# Shaping a nanobody against TsaE

Our target was TsaE from Bacteroidota, a protein that helps make the tRNA modification threonylcarbamoyladenosine.

Target sequence: MELTYTLQELPEIAGKVLSAATTKTLLFYGEMGVGKTTFINVLAKKLGVSEVMGSPTFSIVNEYELANDLLYHFDCYRIETEDEALDIGIEDYLDSGHWCFIEWPERIESLLPKDTTRIQLTKNQNGSRTVYIESL

Starting nanobody, 119 residues: QVQLVESGGGLVQAGGSLRLSCAASGSIDIILEEGWYRQAPGKQRELVATIDDDGGTKYADSVKGRFTISRDNAKNTVYLQMNSLKPEDTAVYYCRHDIIESLELGEYWGQGTQVTVSS

The site on the target spanned a helical surface (Leu7 to Pro11 and Thr38 to Lys46), a loop (Ser50 to Met53) and the strand residues Lys123 and Arg129. Numbering ran sequentially along each chain, without an antibody scheme.

Nobody measured binding here; every structure and outcome was computed. A script chose the swaps, and each mutant was built on, and compared with, the best design so far, which I'll call the template.

## 1. L103S

The way I see it, L103S was a predicted loss for binding. It replaced a greasy CDR3 side chain with a small polar one. Neither the start nor the mutant settled into a reliable pose, so contacts couldn't explain the difference. The start remained the template.

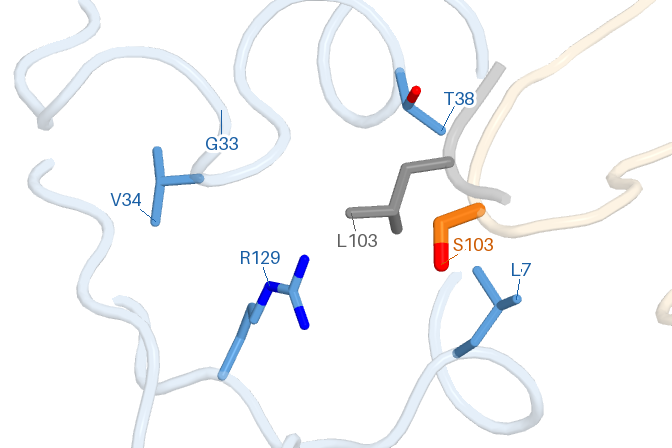
L103S near target Leu7, Thr38 and Arg129, with the old side chain gray, the new one orange and target residues blue. Here and below, any dashes link polar atoms that lie close in one sampled model; the text goes by what most predictions agree on, which may be fewer bonds.

## 2. D29E, D54A, E107T

Carrying D29E, D54A and E107T, the binder was greatly improved in predicted binding. A credible pose emerged, with the binder's Thr107 in CDR3 resting on target Val52. Its Glu29 in CDR1 only grazed target Gln8, and Ala54 in CDR2 made no lasting contact. Threonine plausibly suited a valine neighbor better than charged glutamate had, but no swap was tested alone. This became the template.

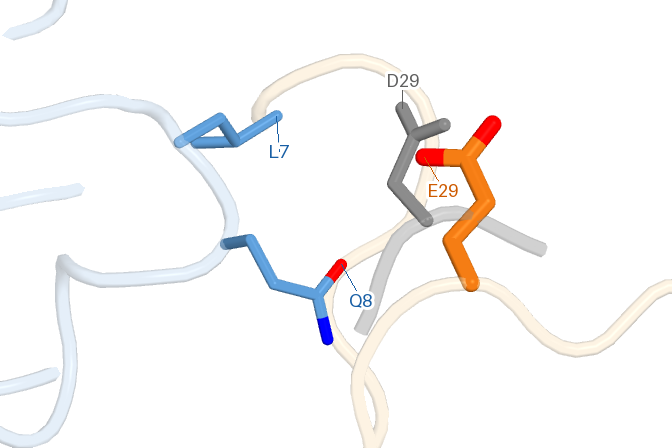
D29E beside target Leu7 and Gln8.

## 3. L32R, D53E, I100V

Introduced into the template, L32R, D53E and I100V produced a large loss in predicted binding, and the pose became unreliable. The binder's Leu32 in CDR1 had lain against target Pro11, Val42 and Lys45, and its Ile100 in CDR3 against Val42. Its Asp53 had touched target Pro11 and formed a salt bridge with Lys46. I suspect arginine was ill suited to a greasy patch flanked by lysines. The template stayed.

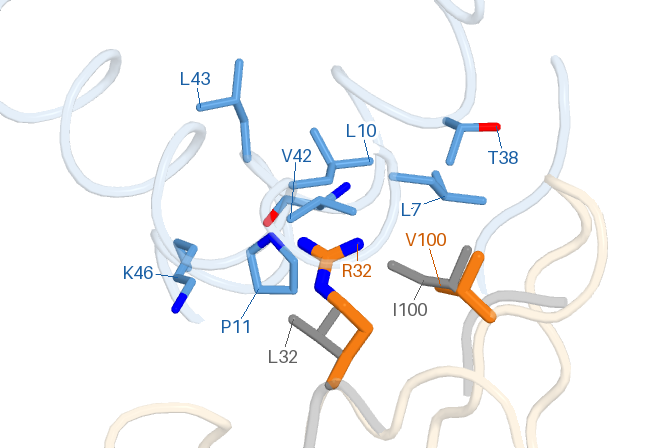
L32R and I100V laid onto the earlier design's pose, near target Pro11, Val42 and Lys46.

## 4. L32W, D98Y, L105I

With L32W, D98Y and L105I, the binder was predicted to be far looser than the template. No dependable pose remained. Tyrosine couldn't keep the salt bridge from the binder's CDR3 Asp98 to target Lys45, and tryptophan may have crowded Leu32's spot. Isoleucine also reshaped the side chain that had leaned on target Asn41. The template was kept.

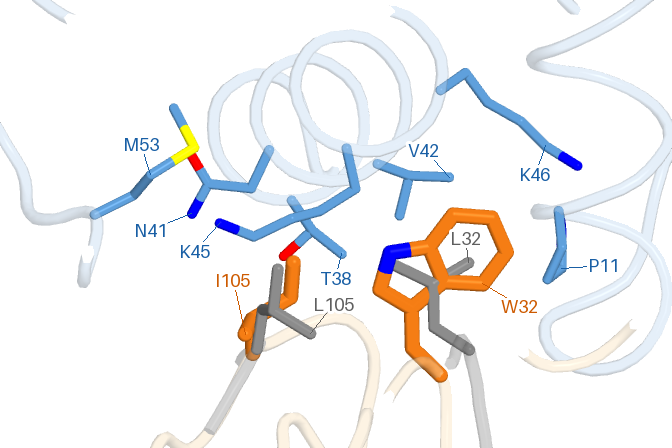
L32W and L105I among target Pro11, Asn41, Val42 and Lys45.

## 5. I100H, L103Q, E104N

Incorporating I100H, L103Q and E104N sharply reduced predicted affinity. The pose was no longer trustworthy. In the template's CDR3, Ile100 had covered target Val42, Leu103 had touched Leu7 and made a backbone hydrogen bond to Thr38, and Glu104 had just brushed Thr38. Polar histidine may have been a poor partner for valine, though the swaps couldn't be separated. None was retained.

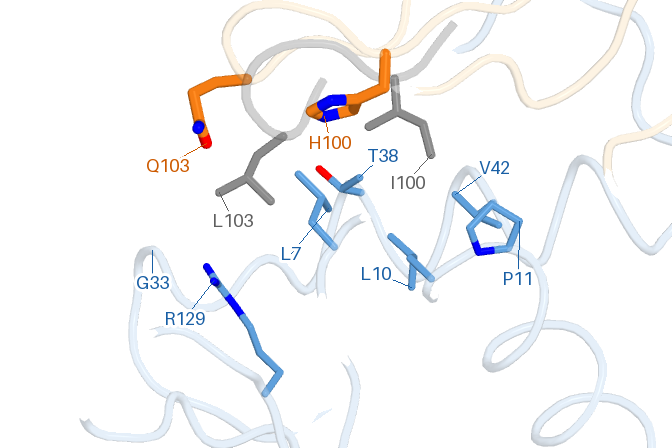
L103Q and I100H laid onto the earlier design's pose, near target Leu7, Thr38 and Val42.

## 6. R96Y, I100T, L103I

Against the target, the mutant with R96Y, I100T and L103I performed far worse than the template in the prediction. It had no convincing pose. The binder's Arg96 in CDR3 had sat near the like charge of target Lys45, but had also hydrogen-bonded to the backbone of target Ser50. Losing that bond, or altering the packing on target Val42 and Leu7, might have outweighed any relief from repulsion. The template stood.

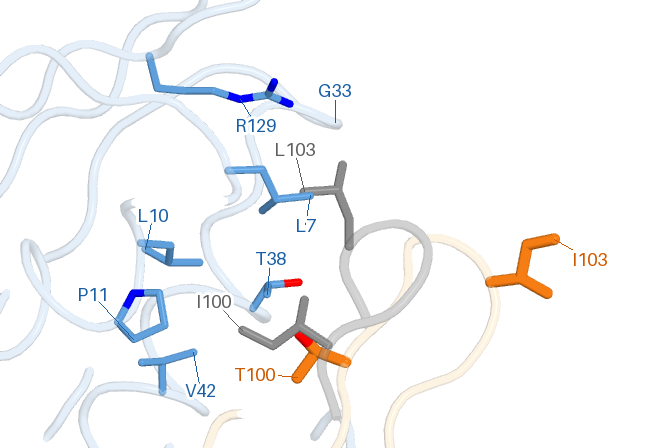
L103I and I100T laid onto the earlier design's pose, near target Leu7, Thr38 and Val42.

## 7. K58T, R96Y, L105N

As I read it, K58T, R96Y and L105N were a large predicted loss for binding. Again the pose was uncertain. The binder's Lys58 in CDR2 had hardly reached target Gly48, so my suspects were the removal of Arg96 and of Leu105's nonpolar surface against target Asn41. The template didn't change.

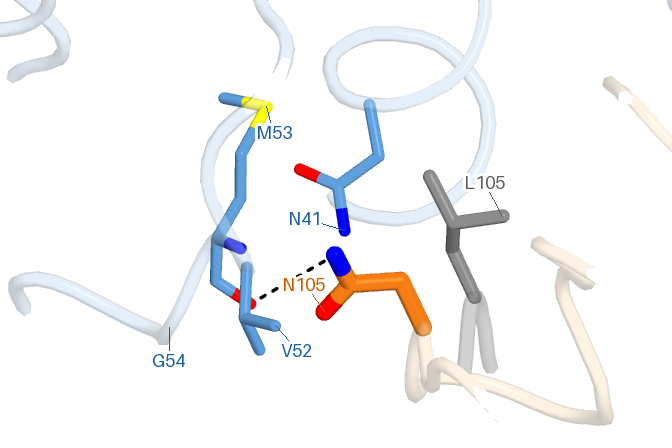
L105N near target Asn41, Val52 and Met53.

## 8. I30G, I100L, T107R

Carrying I30G, I100L and T107R, the binder was badly impaired in predicted binding. It found no secure pose. Glycine removed the CDR1 side chain that had spanned target Leu7, Gln8 and Pro11, and probably loosened the loop. Meanwhile, leucine changed the shape facing target Val42, and arginine put a long, charged side chain where threonine had met Val52. All were dropped.

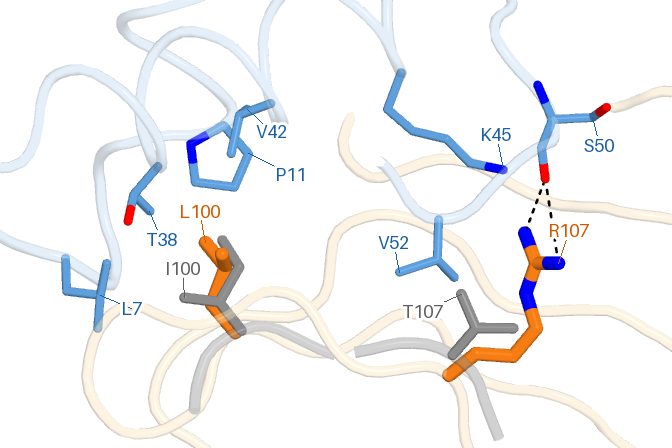
I100L and T107R near target Val42, Ser50 and Val52.

## 9. L103E, L105F

Introduced into the template, L103E and L105F produced a gain in predicted binding. The binder's Glu103 gave up leucine's contact with target Leu7, kept the backbone hydrogen bond to Thr38, and formed salt bridges with Lys123 and Arg129. Its Phe105 extended beyond target Asn41 to Lys45 and Met53.

Elsewhere, binder Glu29 picked up target Leu7, while binder Asp53 left Pro11. Charge pairing and broader packing both made sense, though I couldn't divide the credit. This became the template.

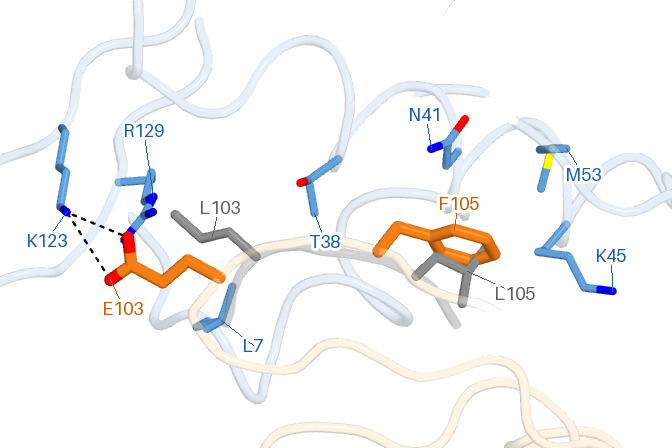
L103E and L105F with target Asn41, Met53, Lys123 and Arg129.

## 10. I30V

With I30V, the binder was predicted to be tighter than the template. Valine, one carbon shorter, held on to target Leu7 and Pro11 but let go of Gln8. This gain belonged to a single swap, yet the contacts didn't explain it; perhaps the smaller side chain sat more comfortably. Val30 was carried forward.

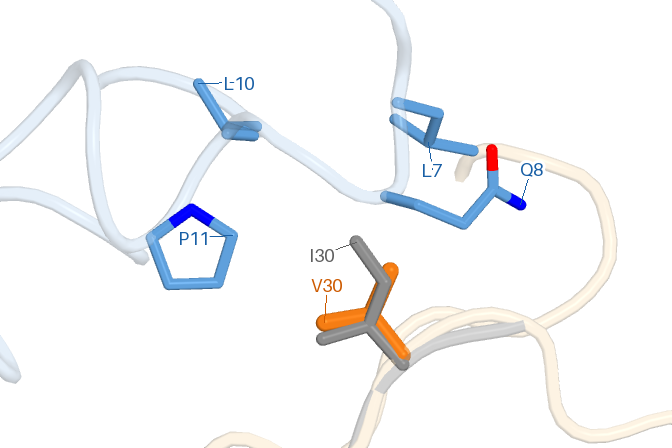
I30V beside target Leu7, Gln8 and Pro11.

## 11. I99L, E101A, S102D

Incorporating I99L, E101A and S102D boosted predicted affinity. None of these CDR3 positions touched the target steadily, before or after. Around them, binder Glu29 gained contact with target Gln8, Ile100 with Val42 and Phe105 with Thr38, while binder Val30 and Ile100 left target Leu7. I inferred an indirect effect, perhaps through loop shape. This became the template.

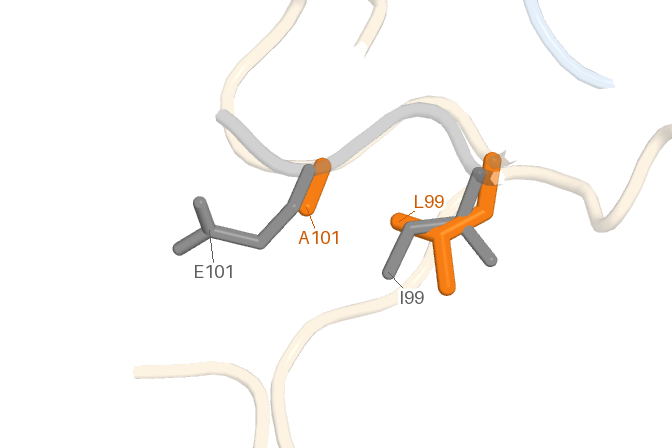
I99L and E101A, with no target residue close enough to be drawn.

## 12. E29I, T107F

Against the target, the mutant with E29I and T107F was predicted to perform worse than the template. The binder's Ile29 kept glutamate's contacts with target Leu7 and Gln8, and Phe107 spread from Val52 across Ser50 to Met53. But binder Ile100 and Phe105 came off target Thr38, and Glu103 lost its salt bridge to target Lys123. The ring may have won local contact by displacing the rest of CDR3. The template stayed.

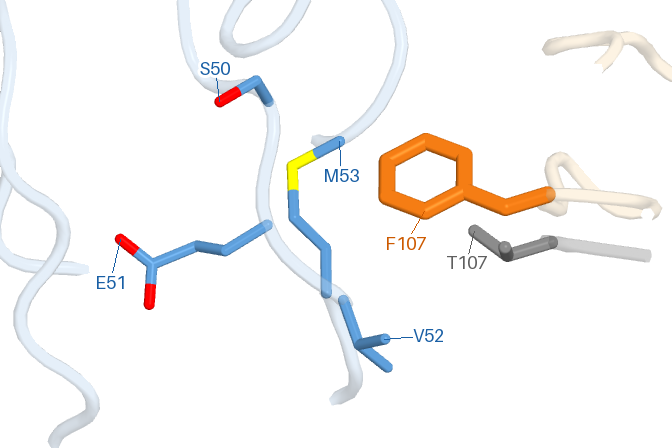
T107F against target Ser50, Glu51, Val52 and Met53.

## 13. E33Y, D98T, E104F

To my eye, E33Y, D98T and E104F were a large predicted loss for binding. The binder's Glu33 in CDR1 and Asp98 in CDR3 had both formed salt bridges with target Lys45. Tyr33 still lay against that lysine and Thr98 skimmed it, but neither could balance its charge, which I took as the likeliest cause. Phe104, like the glutamate before it, only grazed target Thr38.

Binder Phe105 gained target Val42 and Val52, but binder Glu29 left Gln8, and Arg96 lost both its Ser50 bond and its closeness to Lys45. The template was kept.

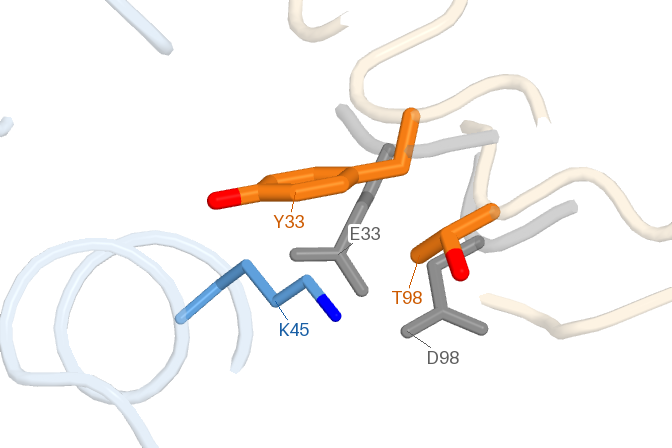
E33Y and D98T around target Lys45.

## 14. E29D, D53N, I100V

Carrying E29D, D53N and I100V, the binder was essentially unchanged in predicted binding. Its Asp29 kept target Leu7 but lost Gln8, and its Val100 kept Thr38 but lost Val42. Asn53 traded the salt bridge with target Lys46 for contact with Pro11. That bridge therefore looked dispensable here, and I100V seemed less likely to have caused mutant 3's loss alone. The template stood.

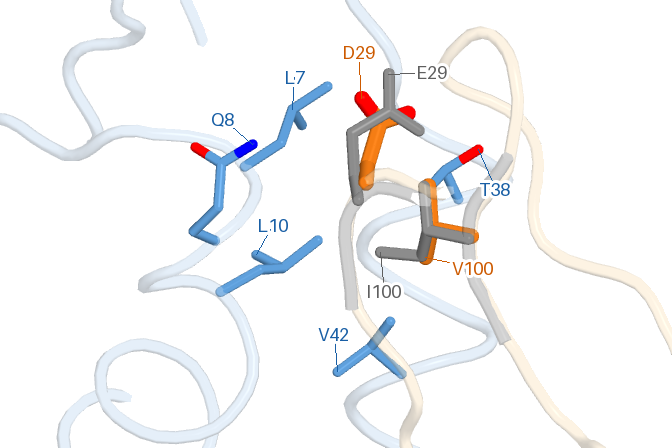
I100V and E29D near target Leu7, Gln8, Thr38 and Val42.

## 15. V30N, D53F, E104Y

Introduced into the template, V30N, D53F and E104Y produced a large loss in predicted binding. No reliable pose survived. The binder's Val30 had rested on target Gln8 and Pro11, its Asp53 had paired with Lys46, and its Glu104 had brushed Thr38. Since asparagine had been tolerated at 53, I suspected added bulk there, or polarity at 30, more than the missing charge. None was retained.

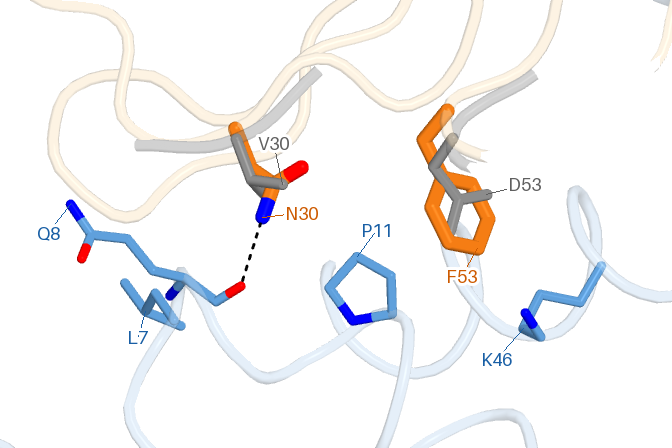
D53F and V30N near target Gln8, Pro11 and Lys46.

## 16. V30F, D53I, F105L

With V30F, D53I and F105L, the binder was predicted to be far looser than the template. Its pose was again unresolved. Phenylalanine may have overfilled Val30's place by target Pro11, and isoleucine offered target Lys46 no polar partner. Leucine also gave up the ring that had covered target Thr38, Asn41 and Met53. The template remained.

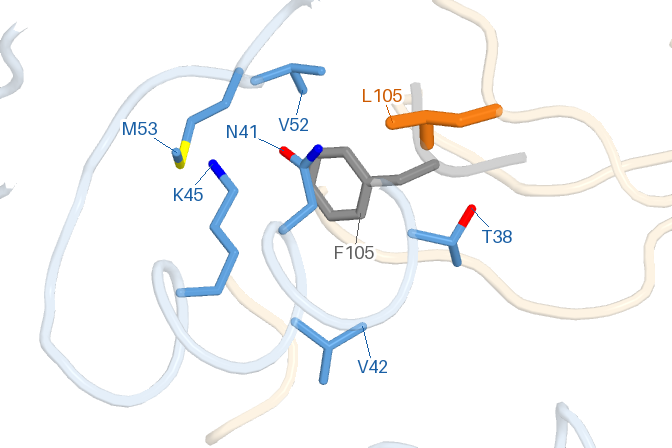
F105L near target Thr38, Asn41 and Met53.

## What the predictions favored

The best design overall was mutant 11, which carried D29E, I30V, D54A, I99L, E101A, S102D, L103E, L105F and E107T. Its modelled interface was confident, and its predicted binding was far better than the start's.

Final sequence: QVQLVESGGGLVQAGGSLRLSCAASGSIEVILEEGWYRQAPGKQRELVATIDDAGGTKYADSVKGRFTISRDNAKNTVYLQMNSLKPEDTAVYYCRHDLIADEEFGTYWGQGTQVTVSS

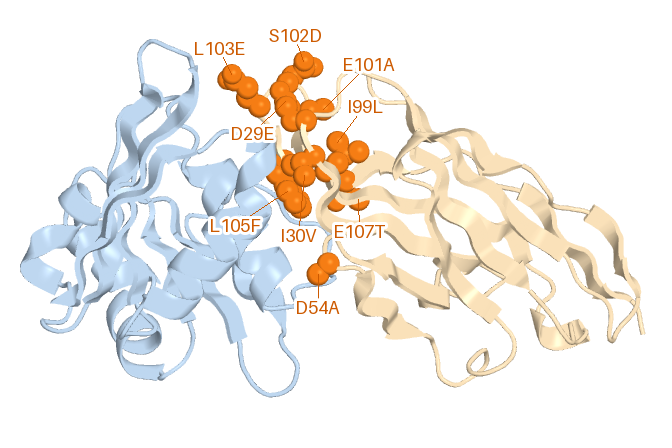
The final complex, with the target pale blue, the binder pale orange and side chains that differ from the start as orange spheres.

Most swaps came in groups, so these preferences were largely inferences. The predictions favored acids facing the target's basic residues: binder Glu33 and Asp98 at Lys45, and binder Glu103 at Lys123 and Arg129, where it also touched Leu7 and kept its backbone bond to Thr38. Near target Lys46, a small polar residue at binder position 53, aspartate or asparagine, seemed sufficient. Binder Arg96 looked worth keeping for its bond to the target's Ser50 backbone, despite the nearby lysine.

For packing, they favored moderate aliphatic side chains at binder positions 30, 32 and 100, over target Pro11, Val42 and Thr38, with Glu29 alongside Leu7 and Gln8. Binder position 105 suited an aromatic ring across target Thr38, Asn41 and Met53, and 107 suited a compact threonine on Val52.

The things to avoid, by these predictions, were stripping the acids from around target Lys45, putting glycine or polar residues in the binder's aliphatic positions, and adding bulk at binder positions 30, 32, 53 or 107.